# A nanobody against the N-terminal helix of a PaaI family thioesterase

A glutamine at the end of a helix is the landmark of this site, with a serine and a phenylalanine just before it and an acidic patch just after. It belongs to the target, a PaaI family thioesterase from Actinomycetota. The binder is a nanobody of 116 residues. All structures and binding outcomes here come from computation, and none has been measured.

Target sequence: MTEMDEQTRQFLESQGAGELGDRMGIEFTKLSPEHSIARMPAEGNRQPVGLVHGGAYCVIGESLGSVSANIHAVPLGKYAVGVDINATHTRSIREGWVNADCRAVHLGRSMCVHEIVCTDDDGKRLSTIRITNFLKDR

Starting nanobody: EVQLVESGGGLVQAGGSLGLSCSASGLDFSYKPVGWYRQAPGKQREFVARISSGGLTKYADTVKGRFTISRDNAKNTVYLQMNSLKPEDTAVYYCSSGDKHMTLYWGQGTLVTVSS

This is the structural model for those sequences.
Amino acid sequence: MTEMDEQTRQFLESQGAGELGDRMGIEFTKLSPEHSIARMPAEGNRQPVGLVHGGAYCVIGESLGSVSANIHAVPLGKYAVGVDINATHTRSIREGWVNADCRAVHLGRSMCVHEIVCTDDDGKRLSTIRITNFLKDR
Amino acid sequence: EVQLVESGGGLVQAGGSLGLSCSASGLDFSYKPVGWYRQAPGKQREFVARISSGGLTKYADTVKGRFTISRDNAKNTVYLQMNSLKPEDTAVYYCSSGDKHMTLYWGQGTLVTVSS
Repeated sequence: MTEMDEQTRQFLESQGAGELGDRMGIEFTKLSPEHSIARMPAEGNRQPVGLVHGGAYCVIGESLGSVSANIHAVPLGKYAVGVDINATHTRSIREGWVNADCRAVHLGRSMCVHEIVCTDDDGKRLSTIRITNFLKDR
Repeated sequence: EVQLVESGGGLVQAGGSLGLSCSASGLDFSYKPVGWYRQAPGKQREFVARISSGGLTKYADTVKGRFTISRDNAKNTVYLQMNSLKPEDTAVYYCSSGDKHMTLYWGQGTLVTVSS
């Protein structure tokens, strides 16, 4: 119960990152509406010439943004639906881990915006992602 | 009403095997991950294994290589085959599944006792 509430942690342990996220090895280590952290391995997520696939960054960004927005939405009686994601990839890696740091840009009653920065194991920026979620009534 | 029911628990000697099952009513497992947890006397409930809707598995380090999770969507049932059992595997075993509102549903549990 260090960086997320116990109910959320049990849910993620029981349910995982979804089928796609689990195939990609996505691991969440901190979850909150304001700041969430995850990582995924390069291995298993490479594009045809051996670099981490640009789309893989989008998947981990989508996962972080969606979970963060949903944690915000639950006490409002709502749930989050992803409606836009934009990513700019500025560095590539072949090995190790993609470390993703997700921070809220806006936490509203109707929408959330998060920015995700992906870094390698040395802290060098790989990708910058913005995701928008709309909040819908339950 | 969502209801998860575990079965298959019992007494087994160390080194033995036991198969557990979890069936659901009011909830369709077909597109959902299903997890197993266990709780030993005086301990917190801990994760054991998970299987995704497509069959991807994850195991706690303490059971990896000894336990196998599987699913039969046609029977709306998930199984946990436990081999090479140790006294420290003694616990009440629970299955769980969740919904889009981040709510977990739990079964009543089934007791597994591993004698030394």

Numbering is sequential along each chain and follows no antibody scheme. In the starting model, the binder's Pro33 and Gly98 make backbone hydrogen bonds to that glutamine, Gln15, while its Tyr37 and Ser96 bond to the target's Ser14. CDR2 faces the target's Glu19 and Asp22. In CDR3, Met102 and Leu104 rest on the target's Phe11, and His101 reaches its Tyr79 and Arg138.

Each trial makes one or two swaps in the template, meaning the best design so far, and is judged against it. Swaps always refer to binder residues.

## The acidic patch and the end of the helix

Trial 1 is Ser52Arg, and the binder bearing it is predicted to stick to the target worse than the template. Ser52, in CDR2, only grazes the target's Glu19. Arginine looks a natural partner for an acidic patch, but the model finds no reliable placement for this variant. The long side chain may be hard to fit here, though there are no trustworthy contacts to show it.

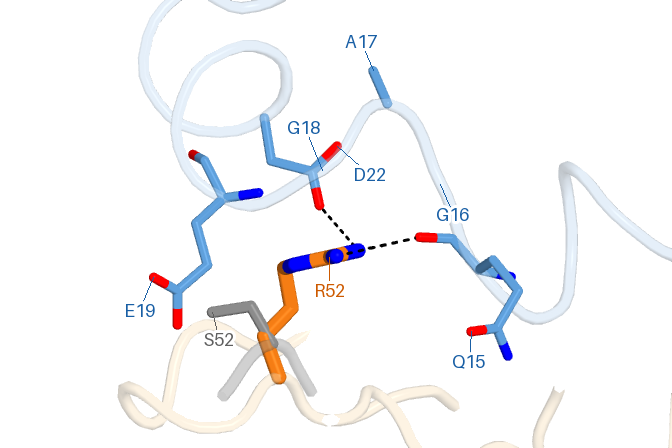
Ser52Arg near the target's Gln15, Glu19 and Asp22, with the old side chain in gray, the new one in orange and target residues in blue. These views use one predicted model apiece and draw its polar contacts as dashes; the text counts only contacts that most of the models share.

In trial 2, Ser53Thr appears in the model to leave the binder no better or worse at binding. Both residues hydrogen-bond to the target's Glu19. Threonine keeps the hydroxyl, and its extra methyl seems to make little difference. The template keeps serine.

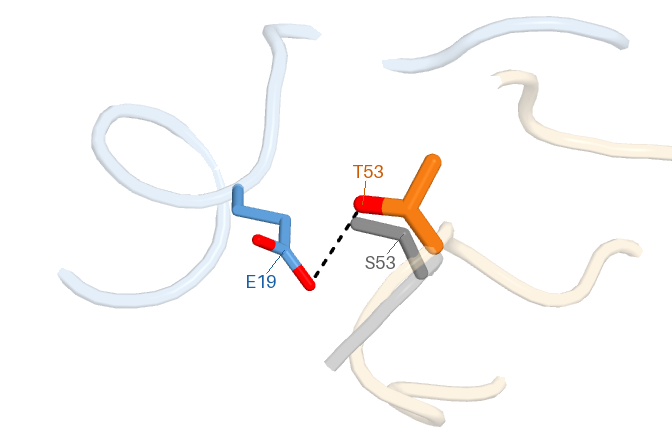
Ser53Thr beside the target's Glu19.

Trial 3 is Gly98Asn, after which predicted affinity is reduced. Gly98, in CDR3, bonds to the target's Gln15 through its backbone, whereas the asparagine variant has no dependable docked structure. Glycine may supply a close approach or a backbone shape that asparagine cannot match.

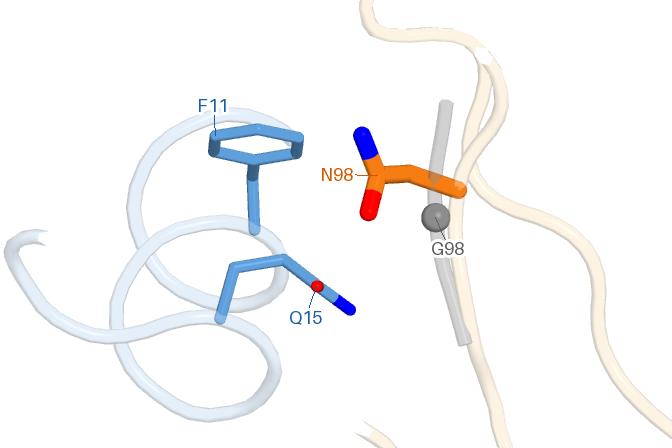
Gly98Asn with the target's Phe11 and Gln15.

With Gly35Asp, in trial 4, the modelled binder holds the target less well than the template does. Gly35, in CDR1, just brushes the target's Ser14, and with aspartate there the complex is again too uncertain to read. A plausible cost is burying a charge against an uncharged stretch of helix. The starting design remains the template.

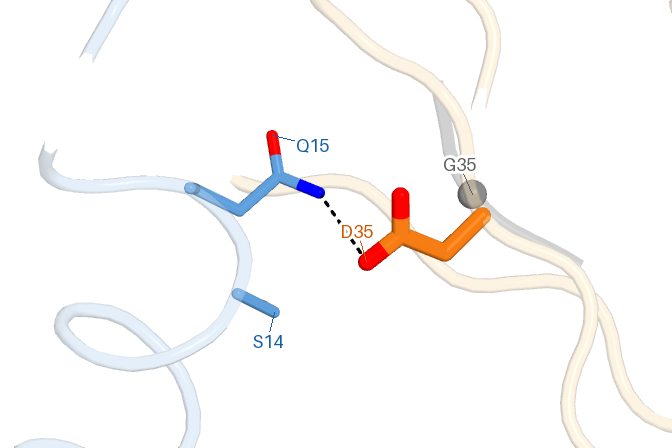
Gly35Asp facing the target's Ser14 and Gln15.

## The CDR3 tip and CDR1

In trial 5, Ser30Arg + His101Trp appears to make the modelled binder better at binding. Position 30, in CDR1, has no lasting contact with the target as either residue. His101 lies against the target's Tyr79 and Arg138 and hydrogen-bonds to the latter. Tryptophan gives up that bond but covers both residues and adds the target's Lys78.

A broad aromatic ring suits a tyrosine flanked by the long stems of lysine and arginine. That makes Trp101 the likelier contributor, although neither swap is tested alone. Both go into the template.

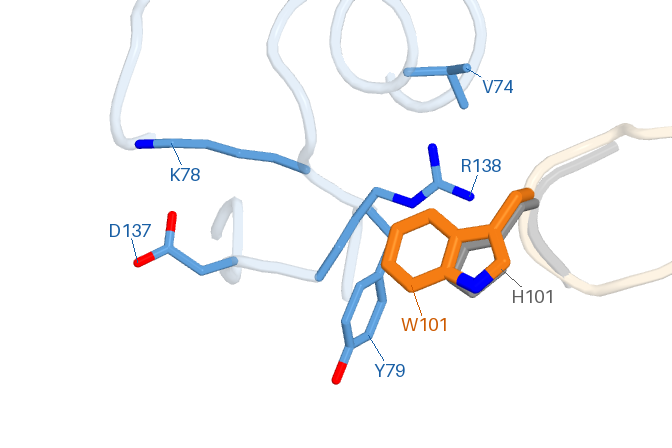
His101Trp among the target's Lys78, Tyr79 and Arg138.

Trial 6, Pro33Gln, leaves computed affinity essentially unchanged. Pro33 sits against the target's Gln15 and bonds to it through the binder's backbone. Glutamine also sits there, bonding instead to the backbone of Gln15. Elsewhere, the binder's Tyr37 loses its bond to the Gln10 backbone, Phe47 leaves Glu13, and Arg50 stops resting on Ser14. These losses seem affordable, but nothing is gained overall, so proline stays.

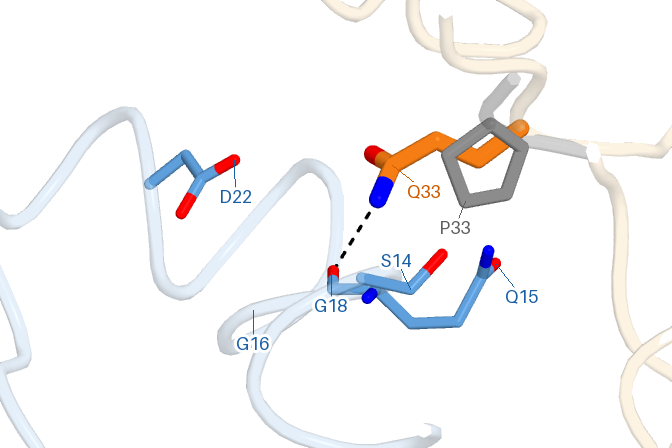
Pro33Gln near the target's Ser14, Gln15 and Gly16.

## CDR2 along Glu19 and Asp22

Trial 7 repeats Ser52Arg on the new template, and the binder is predicted to stick worse. This time the contacts can be read. Where serine merely skims the target's Glu19, arginine lies along Asp22, forms a salt bridge with it and bonds to the Gln15 backbone.

The binder's Tyr37, Phe47 and Arg50 lose the same contacts as in trial 6, where there was no penalty, so the contacts do not really explain the drop. An attractive salt bridge is no guarantee of a better prediction, and the swap is discarded.

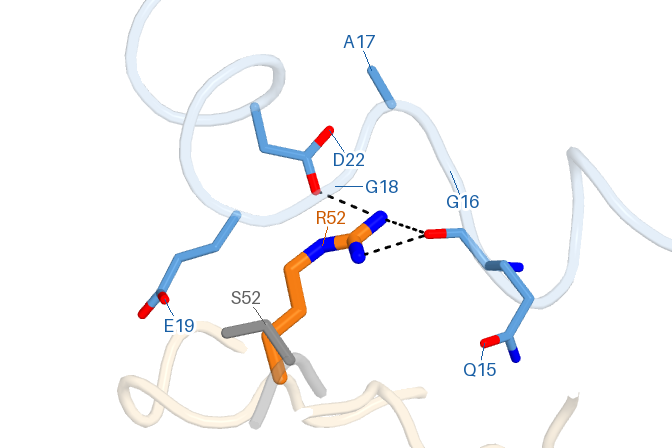
Ser52Arg with the target's Gln15, Glu19 and Asp22.

In trial 8, Val34Met + Gly54Gln seems to leave modelled binding where it was. Position 34, in CDR1, hardly reaches the target's Ser14 with either side chain. Gly54 bonds to the target's Glu19 through its backbone, while glutamine both bonds to Glu19 and leans on it. Meanwhile the binder's Arg50 trades its salt bridge with Asp22 for a bond to the Leu12 backbone. Gains and losses may cancel, and neither swap is kept.

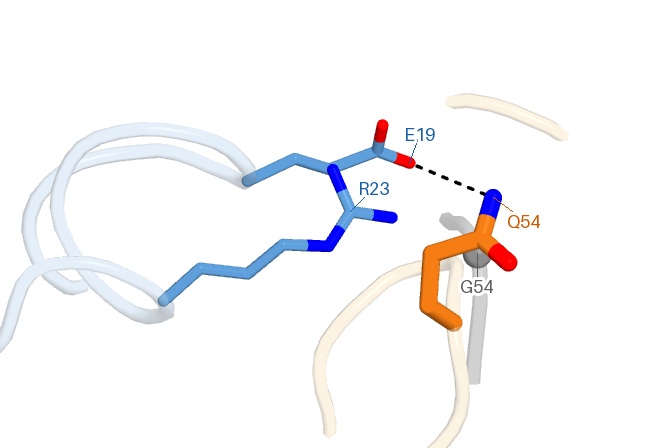
Gly54Gln beside the target's Glu19 and Arg23.

Trial 9 combines Ser52Glu + Trp101Ile, and expected affinity falls. The model cannot place this binder with any assurance. Glutamate would bring negative charge up to the target's Glu19 and Asp22, and isoleucine would remove the ring spread over its Lys78, Tyr79 and Arg138. Either could hurt, and the trial cannot separate them. The template stands.

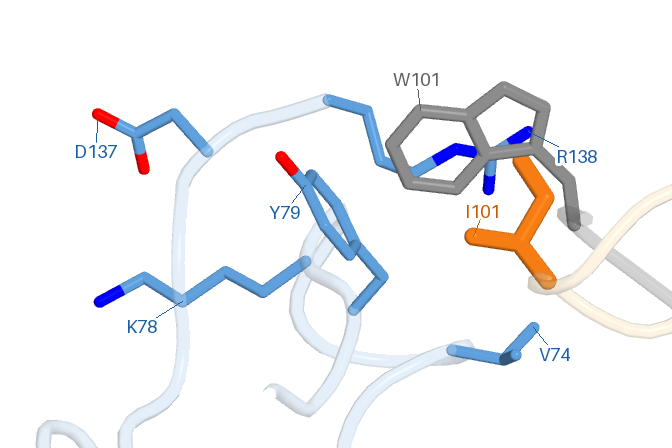
Trp101Ile near the target's Lys78, Tyr79 and Arg138.

The binder bearing Ser53Asn, in trial 10, is predicted to stick about as well as the template. Serine's hydrogen bond to the target's Glu19 gives way to simple contact with the same residue. Since serine, threonine and asparagine perform alike, that particular bond is probably dispensable. Serine is retained.

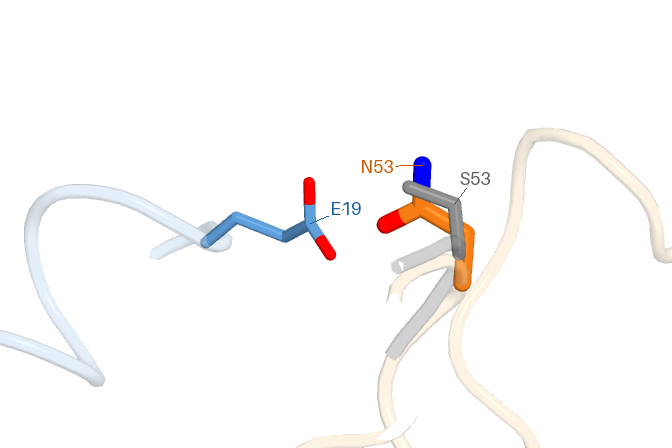
Ser53Asn next to the target's Glu19.

## The helix face and its CDR2 border

In trial 11, Gly35Tyr appears to leave the modelled binder worse at binding. Unlike glycine, tyrosine presses on the target's Ser14 and Gln15 and bonds to the Gln15 backbone, and the binder's Met102 picks up Leu12. However, Pro33 loses its bond to Gln15, and Tyr37 loses its bonds to the backbone of Gln10 and Ser14. Tyrosine may fit only by shifting the helix away from existing partners. The swap is dropped.

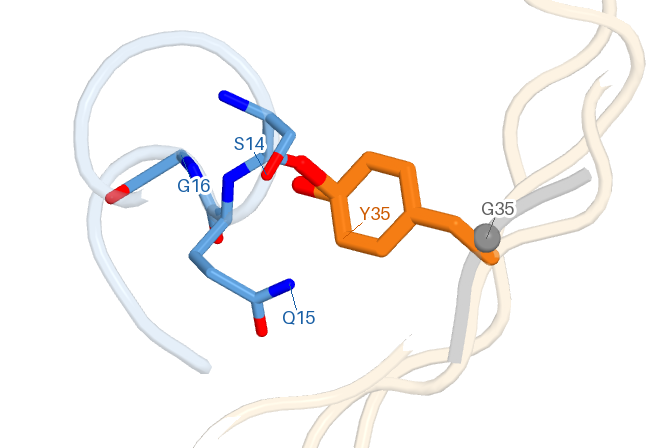
Gly35Tyr against the target's Ser14, Gln15 and Gly16.

Trial 12 is Gly55Pro, with predicted affinity about the same. Gly55 is at the fringe of the target's Glu19, and proline adds only a glancing approach to Arg23. The CDR2 turn apparently accepts a stiffer residue without profiting from it, so glycine stays.

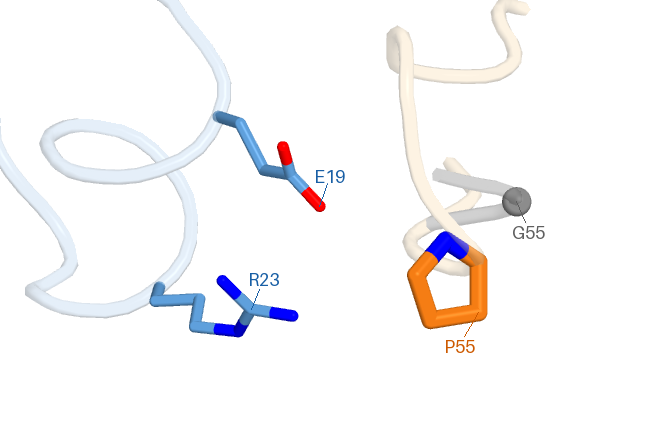
Gly55Pro near the target's Glu19 and Arg23.

With Leu104Phe, in trial 13, the binder is expected to grip the target less well than the template. Both side chains lie on the target's Gln10, Phe11 and Ser14, so the ring finds no new partner. At the same time, the binder's Pro33 and Gly98 lose their backbone bonds to Gln15, and Ser53 loses its bond to Glu19. The larger, more rigid side chain may nudge the helix out of position. Leucine remains.

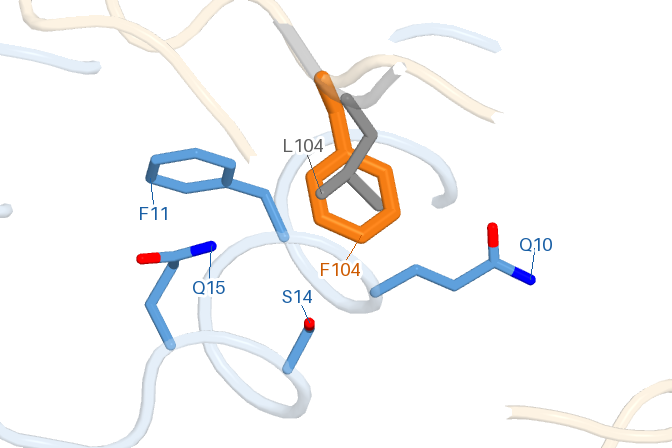
Leu104Phe against the target's Gln10, Phe11, Ser14 and Gln15.

In trial 14, Ser52Asn appears to improve binding in the model. Asparagine turns serine's faint contact with the target's Glu19 into a hydrogen bond with Asp22, and the binder's Ser53 settles against Glu19. The gain comes despite the loss of Arg50's salt bridge to Asp22 and of the backbone bonds from Pro33 to Gln15 and Gly54 to Glu19.

Arginine also reaches Asp22 from this position yet fares worse, which suggests that a compact, neutral donor fits the space better. Asn52 joins the template.

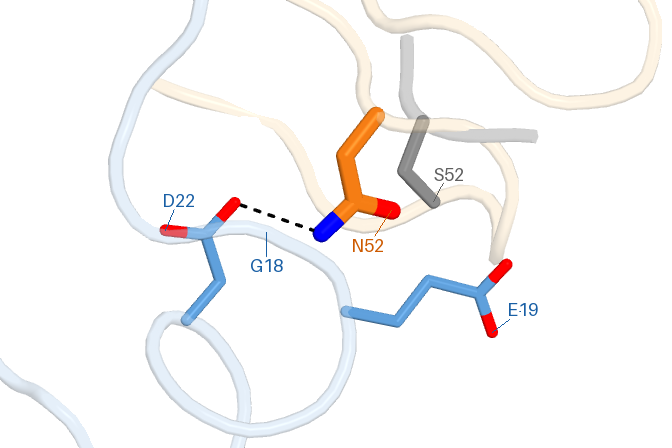
Ser52Asn with the target's Gly18, Glu19 and Asp22.

Trial 15 is Gly35Trp, and predicted affinity is greatly improved. In this template Gly35 has no consistent target contact, whereas tryptophan lies across the target's Phe11, Ser14 and Gln15. The binder's Met102 also gains Thr8 and Leu104 gains Gln7, while only Arg50's packing against Ser14 is lost.

Size alone cannot be the reason, given the result with tyrosine. The indole reaches Phe11, which tyrosine does not, and probably fills a gap to complete a nonpolar cluster with Met102 and Leu104. Tyrosine was tried before Asn52 arrived, however, so the comparison is imperfect. Trp35 is kept.

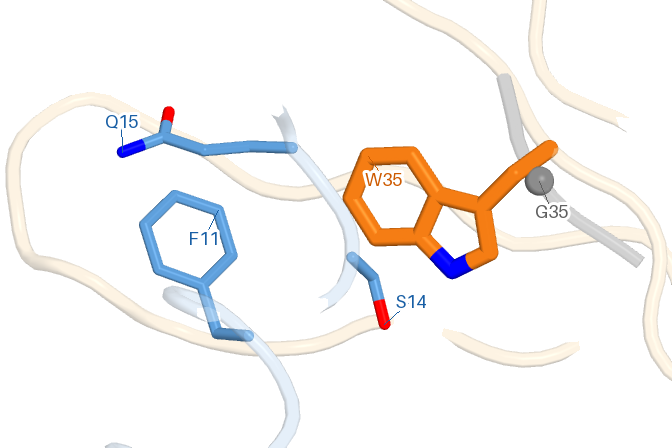
Gly35Trp against the target's Phe11, Ser14 and Gln15.

## The interface as a whole

The best design carries Ser30Arg + Gly35Trp + Ser52Asn + His101Trp. It is predicted to bind far better than the starting nanobody, and its interface is modelled with confidence.

Final nanobody: EVQLVESGGGLVQAGGSLGLSCSASGLDFRYKPVWWYRQAPGKQREFVARINSGGLTKYADTVKGRFTISRDNAKNTVYLQMNSLKPEDTAVYYCSSGDKWMTLYWGQGTLVTVSS

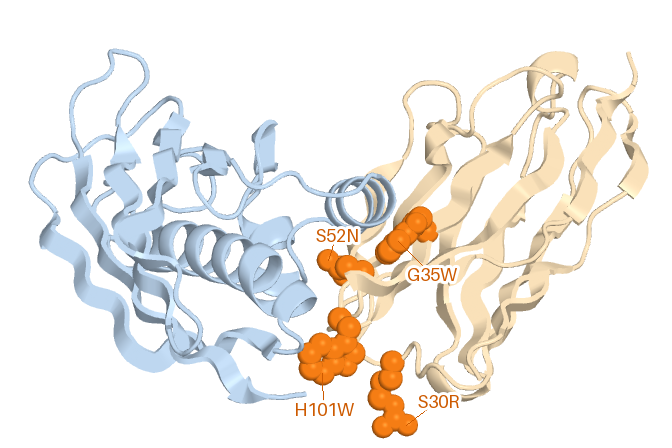
The final complex, with the target in pale blue, the binder in pale orange and side chains that differ from the start as orange spheres.

Above all, the predictions favor close coverage of the target's helix around Phe11, Ser14 and Gln15. The binder supplies this with tryptophan at 35, supported by Leu104 and by Met102, which also reaches the target's Asn70, Ile71 and Val74. Tyr37 and Arg50 add hydrogen bonds at the target's Ser14, and glycine is preferred to asparagine at 98.

At the target's Glu19 and Asp22, they favor small, neutral, polar side chains, especially asparagine at binder position 52. Positions 33, 53 and 55 tolerate the alternatives tried, as do 34 and 54 when changed together. Over the target's Lys78, Tyr79 and Arg138, a broad aromatic at 101 looks preferable, though it was only ever changed alongside another swap.

The predictions argue against arginine at 52, aspartate or tyrosine at 35, phenylalanine at 104, and the pairing of Glu52 with Ile101. On this target they favor side chains that fit the available space, and an extra hydrogen bond or salt bridge is not enough by itself.